Replacements on a helical minibinder against a bacterial addiction module antitoxin

The target was an addiction module antitoxin from bacteria, possibly a single domain of the full protein. The site posed a mixed chemical problem. Greasy side chains, including two phenylalanines, lay among many lysines, with a lone glutamate near one edge. A binder therefore had to cover oily surface while coping with a strongly positive neighborhood. Structures and outcomes alike were computed with a structure prediction model, not measured, so whether any design really binds is unknown.

Target sequence: MAKYKISFKKSVGKDFKSIPKKDVPKILQKIESLADNPRAEGCIKLSGLDNYRIRQGLYRIIYEIRDAVLIINVIKVAHRSSVYKNN

Starting design, a 94-residue minibinder: NRRVRRILRGIRRAVERARRIAEENGGDEELYEALAKGYAVLFLRENVLGKVLRYAAEGRREEARRLARLFIALLSVYLDEEEVEEYRRELRRI

Predicted starting complex, target first:
């Protein structure tokens, strides 16, 4: 089974800065699990591009799957209340 | 202590992973710092806390408590006192 490489969009560093340090390890654990199964149970394909969303607790992880090069690119990590315009 | 050295090597590898990821993303220091702390704590949870809980489940309570104290000591390097206290509270149930 091919294992995907994890990469992060540059802006995700700021996303993590706004998240309590105690919650970041669980979010990273969920992200690392995507390397073995990028379309794991609970992921939702977002319309348009190859972008997906998966949850860890009250956080949402938005990521892109690049199958041709075996990369998962994390685009955004946010608390569910801050992801939408009408948070 | 052989156990402590093994754990520290695992933490070092977790931090090295964070550095490689940050370098691949333009050397972003903010990303590196977040990932380093996150991966270090993740390693401690999976490999040290996991063993604490296994010892407790096996009825090896003194071993579980001793390792729990080590886990807390190492965790305090990466988390602030409020965050560490949450783990202490959880571990008092052992």
């Amino acid at each position: 089974m091919a294992k995907y490489k994890i990469s992060f969009k540059k802006s995700v560093g700021k996303d993590f800065k706004s998240i309590p340090k105690k919650d970041v390890p669980k979010i990273l654990q969920k992200i690392e699990s995507l390397a073995d199964n990028p379309r794991a149970e609970g992921c939702i394909k977002l319309s348009g591009l190859d972008n997906y969303r998966i949850r860890q607790g009250l956080y949402r992880i938005i990521y892109e799957i690049r199958d041709a090069v075996l990369i998962i690119n994390v685009i955004k990590v946010a608390h569910r209340s801050s992801v939408y315009k009408n948070n | 202590n052989r156990r402590v050295r093994r754990i520290l090597r695992g933490i070092r590898r977790a931090v090295e992973r964070a550095r490689r990821i940050a370098e691949e993303n333009g050397g972003d220091e903010e990303l590196y710092e977040a990932l380093a702390k996150g991966y270090a704590v993740l390693f401690l949870r999976e490999n040290v806390l996991g063993k604490v809980l296994r010892y407790a489940a096996e009825g090896r309570r003194e071993e579980a408590r001793r390792l729990a104290r080590l886990f807390i000591a190492l965790l305090s390097v990466y988390l602030d006192e409020e965050e560490v206290e949450e783990y202490r509270r959880e571990l008092r149930r052992i």

In the starting model, the binder's Ile21, Asn25, Leu31 and Leu35 lay against the target's Phe8, and Leu35 also reached Phe16 and Leu28. Binder Arg17 and Tyr39 met target Glu32, while binder Glu24 and Glu30 paired with target Lys5 and Lys17. Binder Lys37, however, sat close to target Lys21, like charge near like. This design was the first template.

Under Ile21Val, the interface with the target was predicted to become weaker, so the template stayed as it was. Ile21, on the binder's first helix, rested against target Phe8. The position of Val21 could not be modelled reliably. Valine is slightly smaller, so it probably covered less of the phenylalanine.

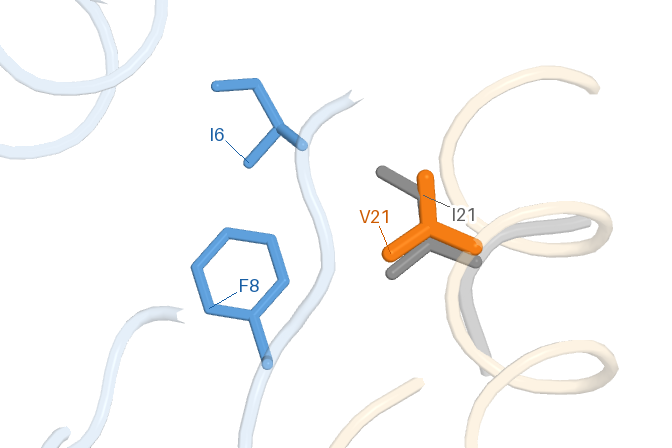
Close-up of Ile21Val, with the old side chain gray, the new one orange, and the target's Ile6 and Phe8 blue. These views use one predicted model apiece and draw its polar contacts as dashes; only those that persist from model to model count as bonds in the text.

In the Leu35Glu variant, recognition of the target was predicted to be far poorer than in the template, which was kept. Leu35, on the second helix, touched target Phe8, Phe16 and Leu28, all greasy. The model gave no dependable contacts for Glu35. A charged side chain is a poor match for such oily surroundings, which likely explains the large loss.

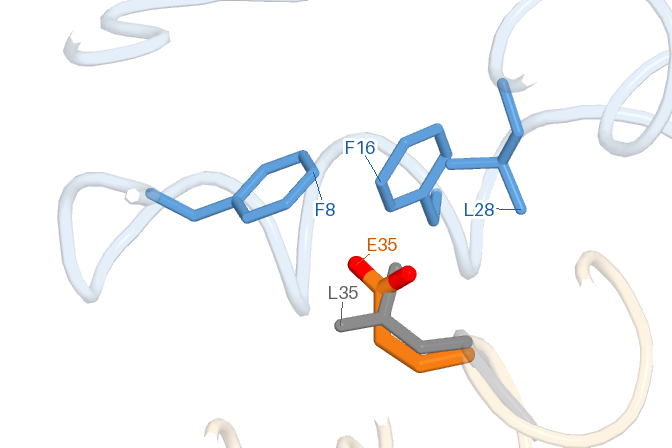
Close-up of Leu35Glu, laid onto the earlier design's pose, with the target's Phe8, Phe16 and Leu28.

Swapped into the template together, Gly38Leu, Tyr39Arg, Leu42Ser and Leu79Gln were predicted to impair binding badly, and none was kept. On the second helix, Gly38 lay at the fringe of target Val24, Pro25 and Leu28, Tyr39 contacted Leu28 and hydrogen-bonded to Glu32, and Leu42 met Gln29. Leu79, in a loop, lay against Lys21. The new contacts were too uncertain to read. Trading two leucines for polar side chains may have cost greasy contact, but the four changes cannot be separated.

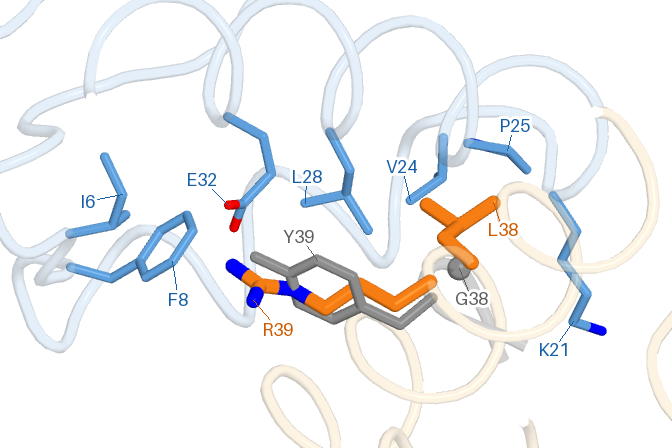
Close-up of Gly38Leu and Tyr39Arg, laid onto the earlier design's pose, with the target's Ile6, Phe8, Lys21, Val24, Pro25, Leu28 and Glu32.

Arg17Lys, Glu30Ala and Leu42Lys together weakened predicted binding, and the template stood. Arg17 had a salt bridge with target Glu32. Glu30, at the start of the second helix, had one with target Lys17 and also touched Gly13 and Lys14. Leu42 lay against Gln29. The replacements had no trustworthy placement. Putting a charged lysine where Leu42 had been may have hurt, though the shared result does not single it out.

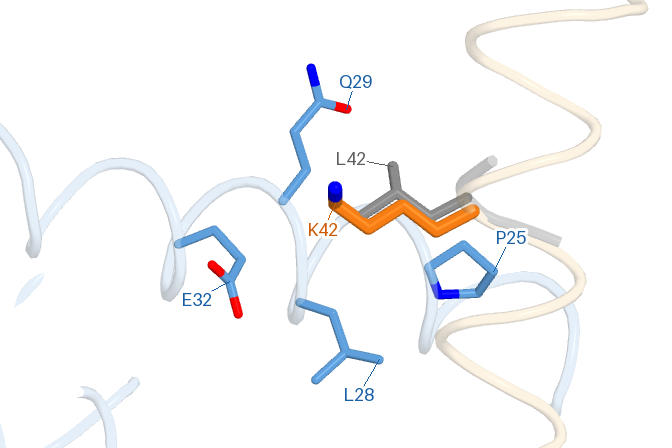
Close-up of Leu42Lys, with the target's Pro25, Leu28, Gln29 and Glu32.

Grafting Glu30Pro, Leu31Met, Lys37Leu and Tyr78Phe onto the template improved its predicted grip on the target, and this design became the new template. Pro30 kept contact with target Lys17 but gave up the salt bridge. Met31 held Phe8 and Gly13 and added Lys10. Leu37 touched Lys21 and Pro25, and binder Asn25 gained Ser7. Residue 78, on the third helix, stayed at the margin of Lys21. Removing the positive charge of Lys37 from beside target Lys21 probably eased repulsion, but the gain belongs to the set.

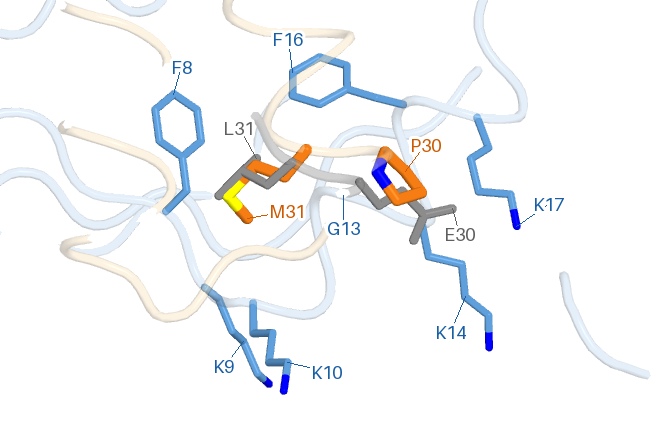
Close-up of Leu31Met and Glu30Pro, with the target's Phe8, Lys9, Lys10, Gly13, Lys14, Phe16 and Lys17.

Under Glu83Asp, the interface with the target was predicted to become stronger, and the replacement was carried forward. Glu83, on the fourth helix, touched target Lys21 and Lys22 and hydrogen-bonded to the backbone of Lys22. Asp83 kept only the contact with Lys22. The negative charge survived on a shorter side chain, but the contact list, which shrank, does not explain the gain.

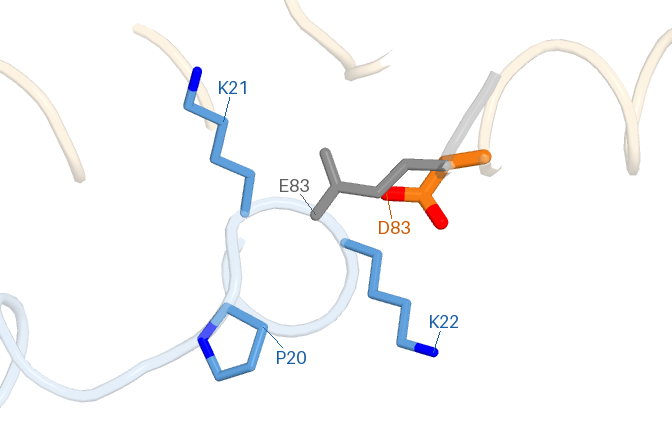
Close-up of Glu83Asp, with the target's Pro20, Lys21 and Lys22.

In the variant with Arg17Tyr, Pro30Arg, Leu35Ile and Asp83Arg, recognition of the target was predicted to be far poorer than in the template, which was retained. The old residues had met target Glu32 (Arg17), Lys17 (Pro30), the greasy trio Phe8, Phe16 and Leu28 (Leu35), and Lys22 (Asp83). None of the new contacts was reliable. Two new arginines near target lysines plausibly added repulsion, though the other changes may share the blame.

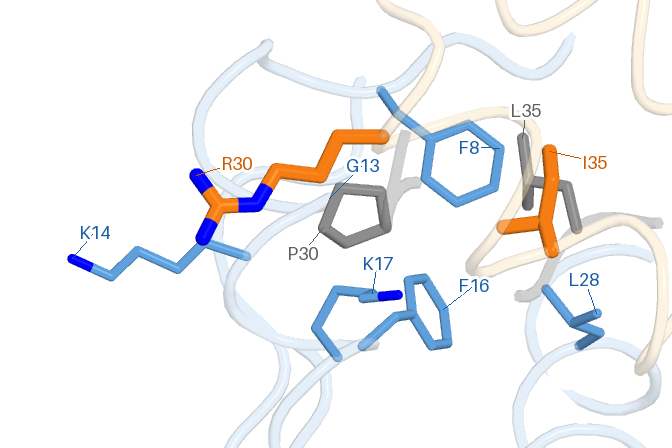
Close-up of Leu35Ile and Pro30Arg, with the target's Phe8, Gly13, Lys14, Phe16, Lys17 and Leu28.

Swapped into the template alone, the Tyr39Gly change was predicted to impair binding, and Tyr39 was kept. The tyrosine had both touched and hydrogen-bonded to target Glu32. Gly39 only grazed Leu28, and binder Leu35 lost its contact with Phe16. With no side chain, glycine could replace neither the tyrosine's hydrogen bond nor its bulk, a likely reason for the loss.

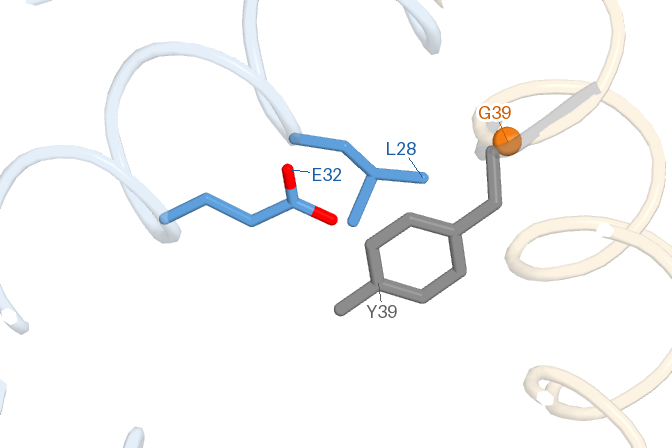
Close-up of Tyr39Gly, with the target's Leu28 and Glu32.

Ala36Gly, Glu46Arg and Asp80Gln together improved predicted binding, and all three entered the template. Residue 36 had no steady target contact before or after, and residue 46 stayed at the edge of target Gln29. Asp80, in a loop, lost its salt bridge with Lys21, and binder Leu37 lost Pro25. Elsewhere, binder Glu86 gained a salt bridge with Lys22. That pairing of opposite charges may have helped, but the contacts explain the gain only partly.

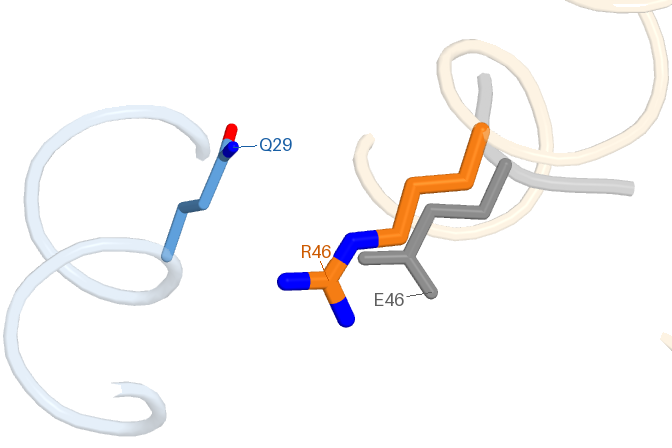
Close-up of Glu46Arg, with the target's Gln29.

Grafting Ile21Ala, Asp28Glu, Leu37Phe and Tyr39Lys onto the template greatly loosened its predicted grip on the target, and the template was unchanged. Ile21 had covered target Phe8, Leu37 had touched Lys21, and Tyr39 had met Leu28 and Glu32. Asp28, in a loop, only skirted Gly13 and Lys14. The new side chains could not be placed with confidence. Alanine is smaller still than valine at position 21, so poorer cover of Phe8 is one plausible contributor.

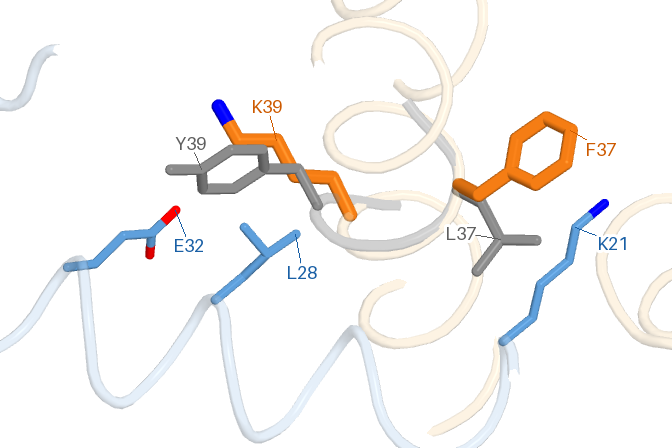
Close-up of Tyr39Lys and Leu37Phe, with the target's Lys21, Leu28 and Glu32.

Under Gly26Ala, Met31His, Phe78Leu and Gln80Val, the interface with the target was predicted to become much weaker, and the set was dropped. Met31 had reached target Phe8, Lys10, Val12 and Gly13, whereas His31 touched only Gly13 and Lys14. Binder Asn25 lost Ser7 and Phe8, and Leu79 lost Lys21. Residue 26 stayed marginal to Lys10, and residues 78 and 80 had no steady contact either way. Histidine, being more polar than methionine, was probably a poorer partner for Phe8.

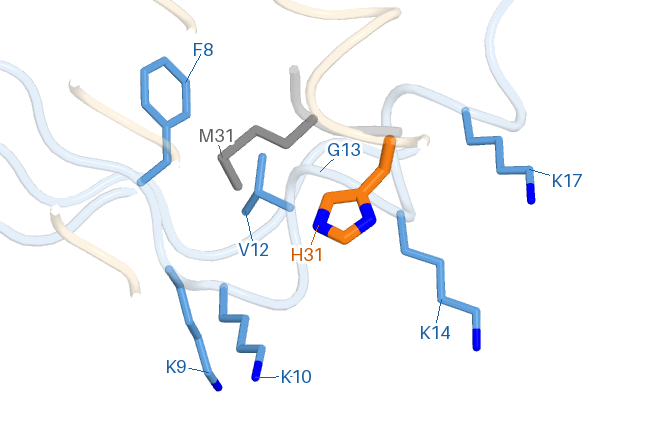
Close-up of Met31His, with the target's Phe8, Lys9, Lys10, Val12, Gly13, Lys14 and Lys17.

In the variant with Pro30Leu, Ala34Val, Gly38Ile and Arg46His, recognition of the target was predicted to be far poorer than in the template, which was kept. Pro30 had lain against target Lys17 and Ala34 against Phe16. Gly38 had sat lightly beside Val24, Pro25 and Leu28, and Arg46 beside Gln29. No new contact was dependable. Added bulk at positions 34 and 38 may have crowded the helix against the target, but the four effects remain tangled.

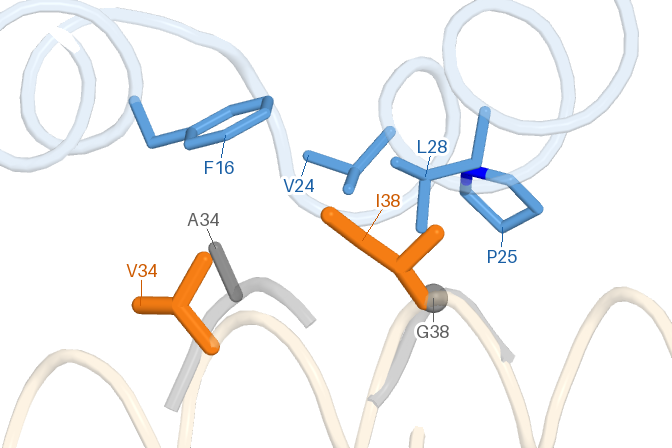
Close-up of Gly38Ile and Ala34Val, laid onto the earlier design's pose, with the target's Phe16, Val24, Pro25 and Leu28.

Swapped into the template alone, the Asn25Trp change was predicted to impair binding severely, so Asn25 remained. The asparagine had touched target Ser7 and Phe8, and its side chain had hydrogen-bonded to the backbone of Phe8. Trp25 kept Phe8 and added Val12 and Gly13, but lost that hydrogen bond. Nearby, binder Met31 gave up Phe8 and Lys10 for Lys17, and Pro30 lost Lys17. The much larger tryptophan probably displaced its neighbors.

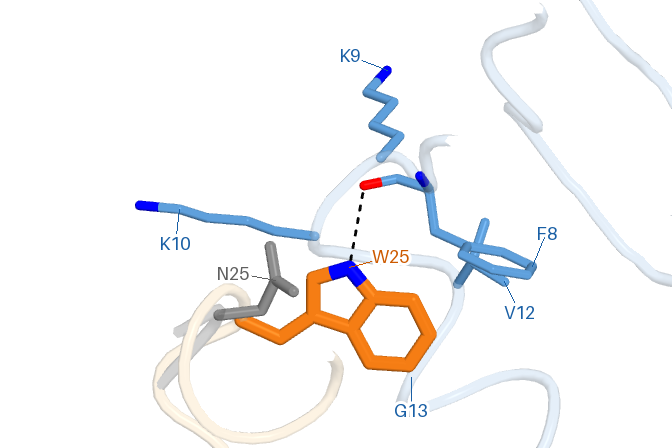
Close-up of Asn25Trp, with the old binder laid onto the new pose and the target's Phe8, Lys9, Lys10, Val12 and Gly13.

Asp28Leu, Leu42Tyr and Leu79Phe together greatly weakened predicted binding, and the template held. Leu28 gained target Lys10, Tyr42 kept Gln29 and added Glu32, and Phe79 exchanged Lys21 for Lys22. Meanwhile binder Asn25 lost Ser7 and its hydrogen bond to the backbone of Phe8, and Met31 lost Lys10. The loss of that polar contact may matter more than the added greasy ones, but no single replacement can be blamed.

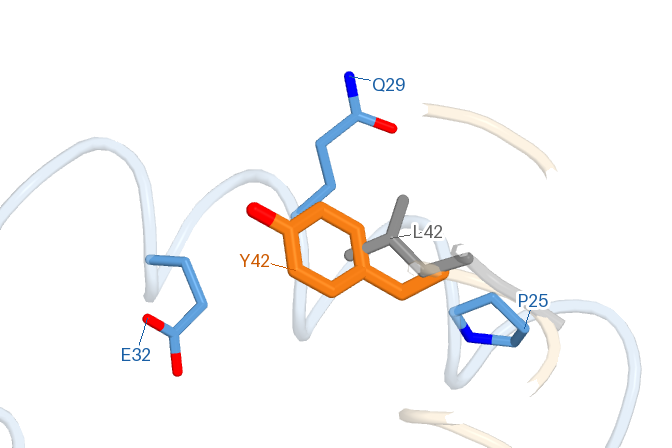
Close-up of Leu42Tyr, with the target's Pro25, Gln29 and Glu32.

Grafting Leu35Tyr, Leu37Tyr, Leu42His and Glu86Leu onto the template loosened its predicted grip on the target, and the set was not kept. The binder shifted in the model. Tyr35 lost target Phe16, while Tyr37 added Lys22 and Pro25 to Lys21. His42 lost Gln29, and Leu86 lost the salt bridge with Lys22. Binder Arg17 and Ile21 also lost Glu32 and Phe8. Other contacts appeared, including one from binder Met31 to Phe16. Uncharged Leu86 could not pair with a lysine, one likely cost among several.

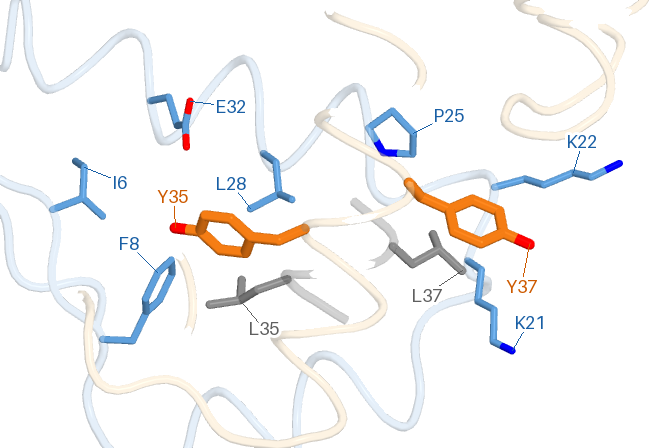
Close-up of Leu35Tyr and Leu37Tyr, with the target's Ile6, Phe8, Lys21, Lys22, Pro25, Leu28 and Glu32.

Under Arg17Tyr, Met31Phe and Glu86Ala, the interface with the target was predicted to become much weaker, and the template stayed. Tyr17 still touched and hydrogen-bonded to target Glu32, but without the salt bridge. Phe31 gained Phe16 while losing Lys10 and Val12, and binder Ala34 lost Phe16. Ala86 no longer met Lys22. Two charge pairs were gone, which plausibly contributed, though Phe31 changed at the same time.

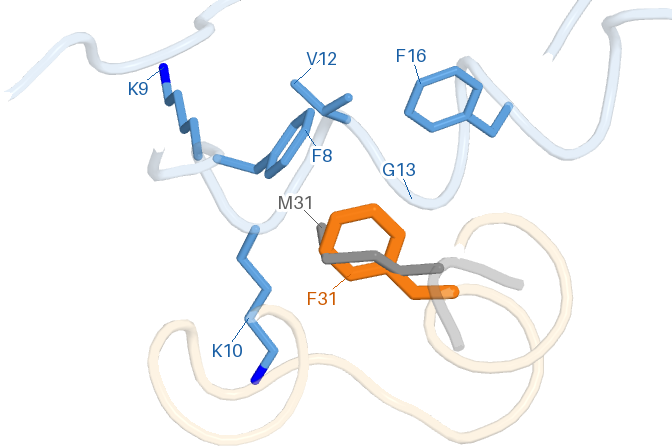
Close-up of Met31Phe, with the target's Phe8, Lys9, Lys10, Val12, Gly13 and Phe16.

The overall best was the template formed by Ala36Gly, Glu46Arg and Asp80Gln, on top of Glu83Asp and the earlier set of Glu30Pro, Leu31Met, Lys37Leu and Tyr78Phe. It was predicted to bind far better than the starting design.

Best design: NRRVRRILRGIRRAVERARRIAEENGGDEPMYEALGLGYAVLFLRRNVLGKVLRYAAEGRREEARRLARLFIALLSVFLQEEDVEEYRRELRRI

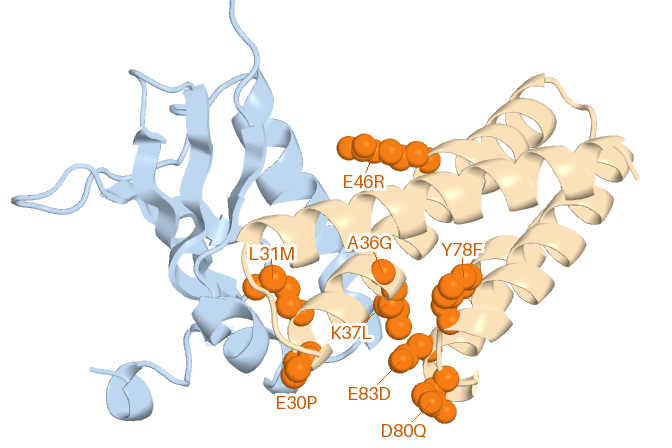
The whole final complex, with the target pale blue, the binder pale orange, and the side chains that differ from the start shown as orange spheres.

For this target, the predictions favor a greasy center on the binder. Leu35 suits target Phe8, Phe16 and Leu28, and glutamate there was clearly disfavored when tried alone. Ile21 should keep its full size against Phe8, and Tyr39 should keep its ring and hydrogen bond beside Glu32. Asn25 calls for a compact, polar side chain, since tryptophan alone was costly. Less certain, because the changes came in groups, are methionine at 31, leucine at 37, 42 and 79, small residues at 34 and 38, and proline at 30. Around the rim, the predictions favor a short acid at 83 near Lys22, and more tentatively Glu86 against the same lysine and Arg17 against Glu32. Best avoided are charge in the greasy center, bulk at position 25, and probably extra positive charge beside the target's lysines. A longer contact list did not guarantee a better prediction, nor did a lost salt bridge always mean a worse one.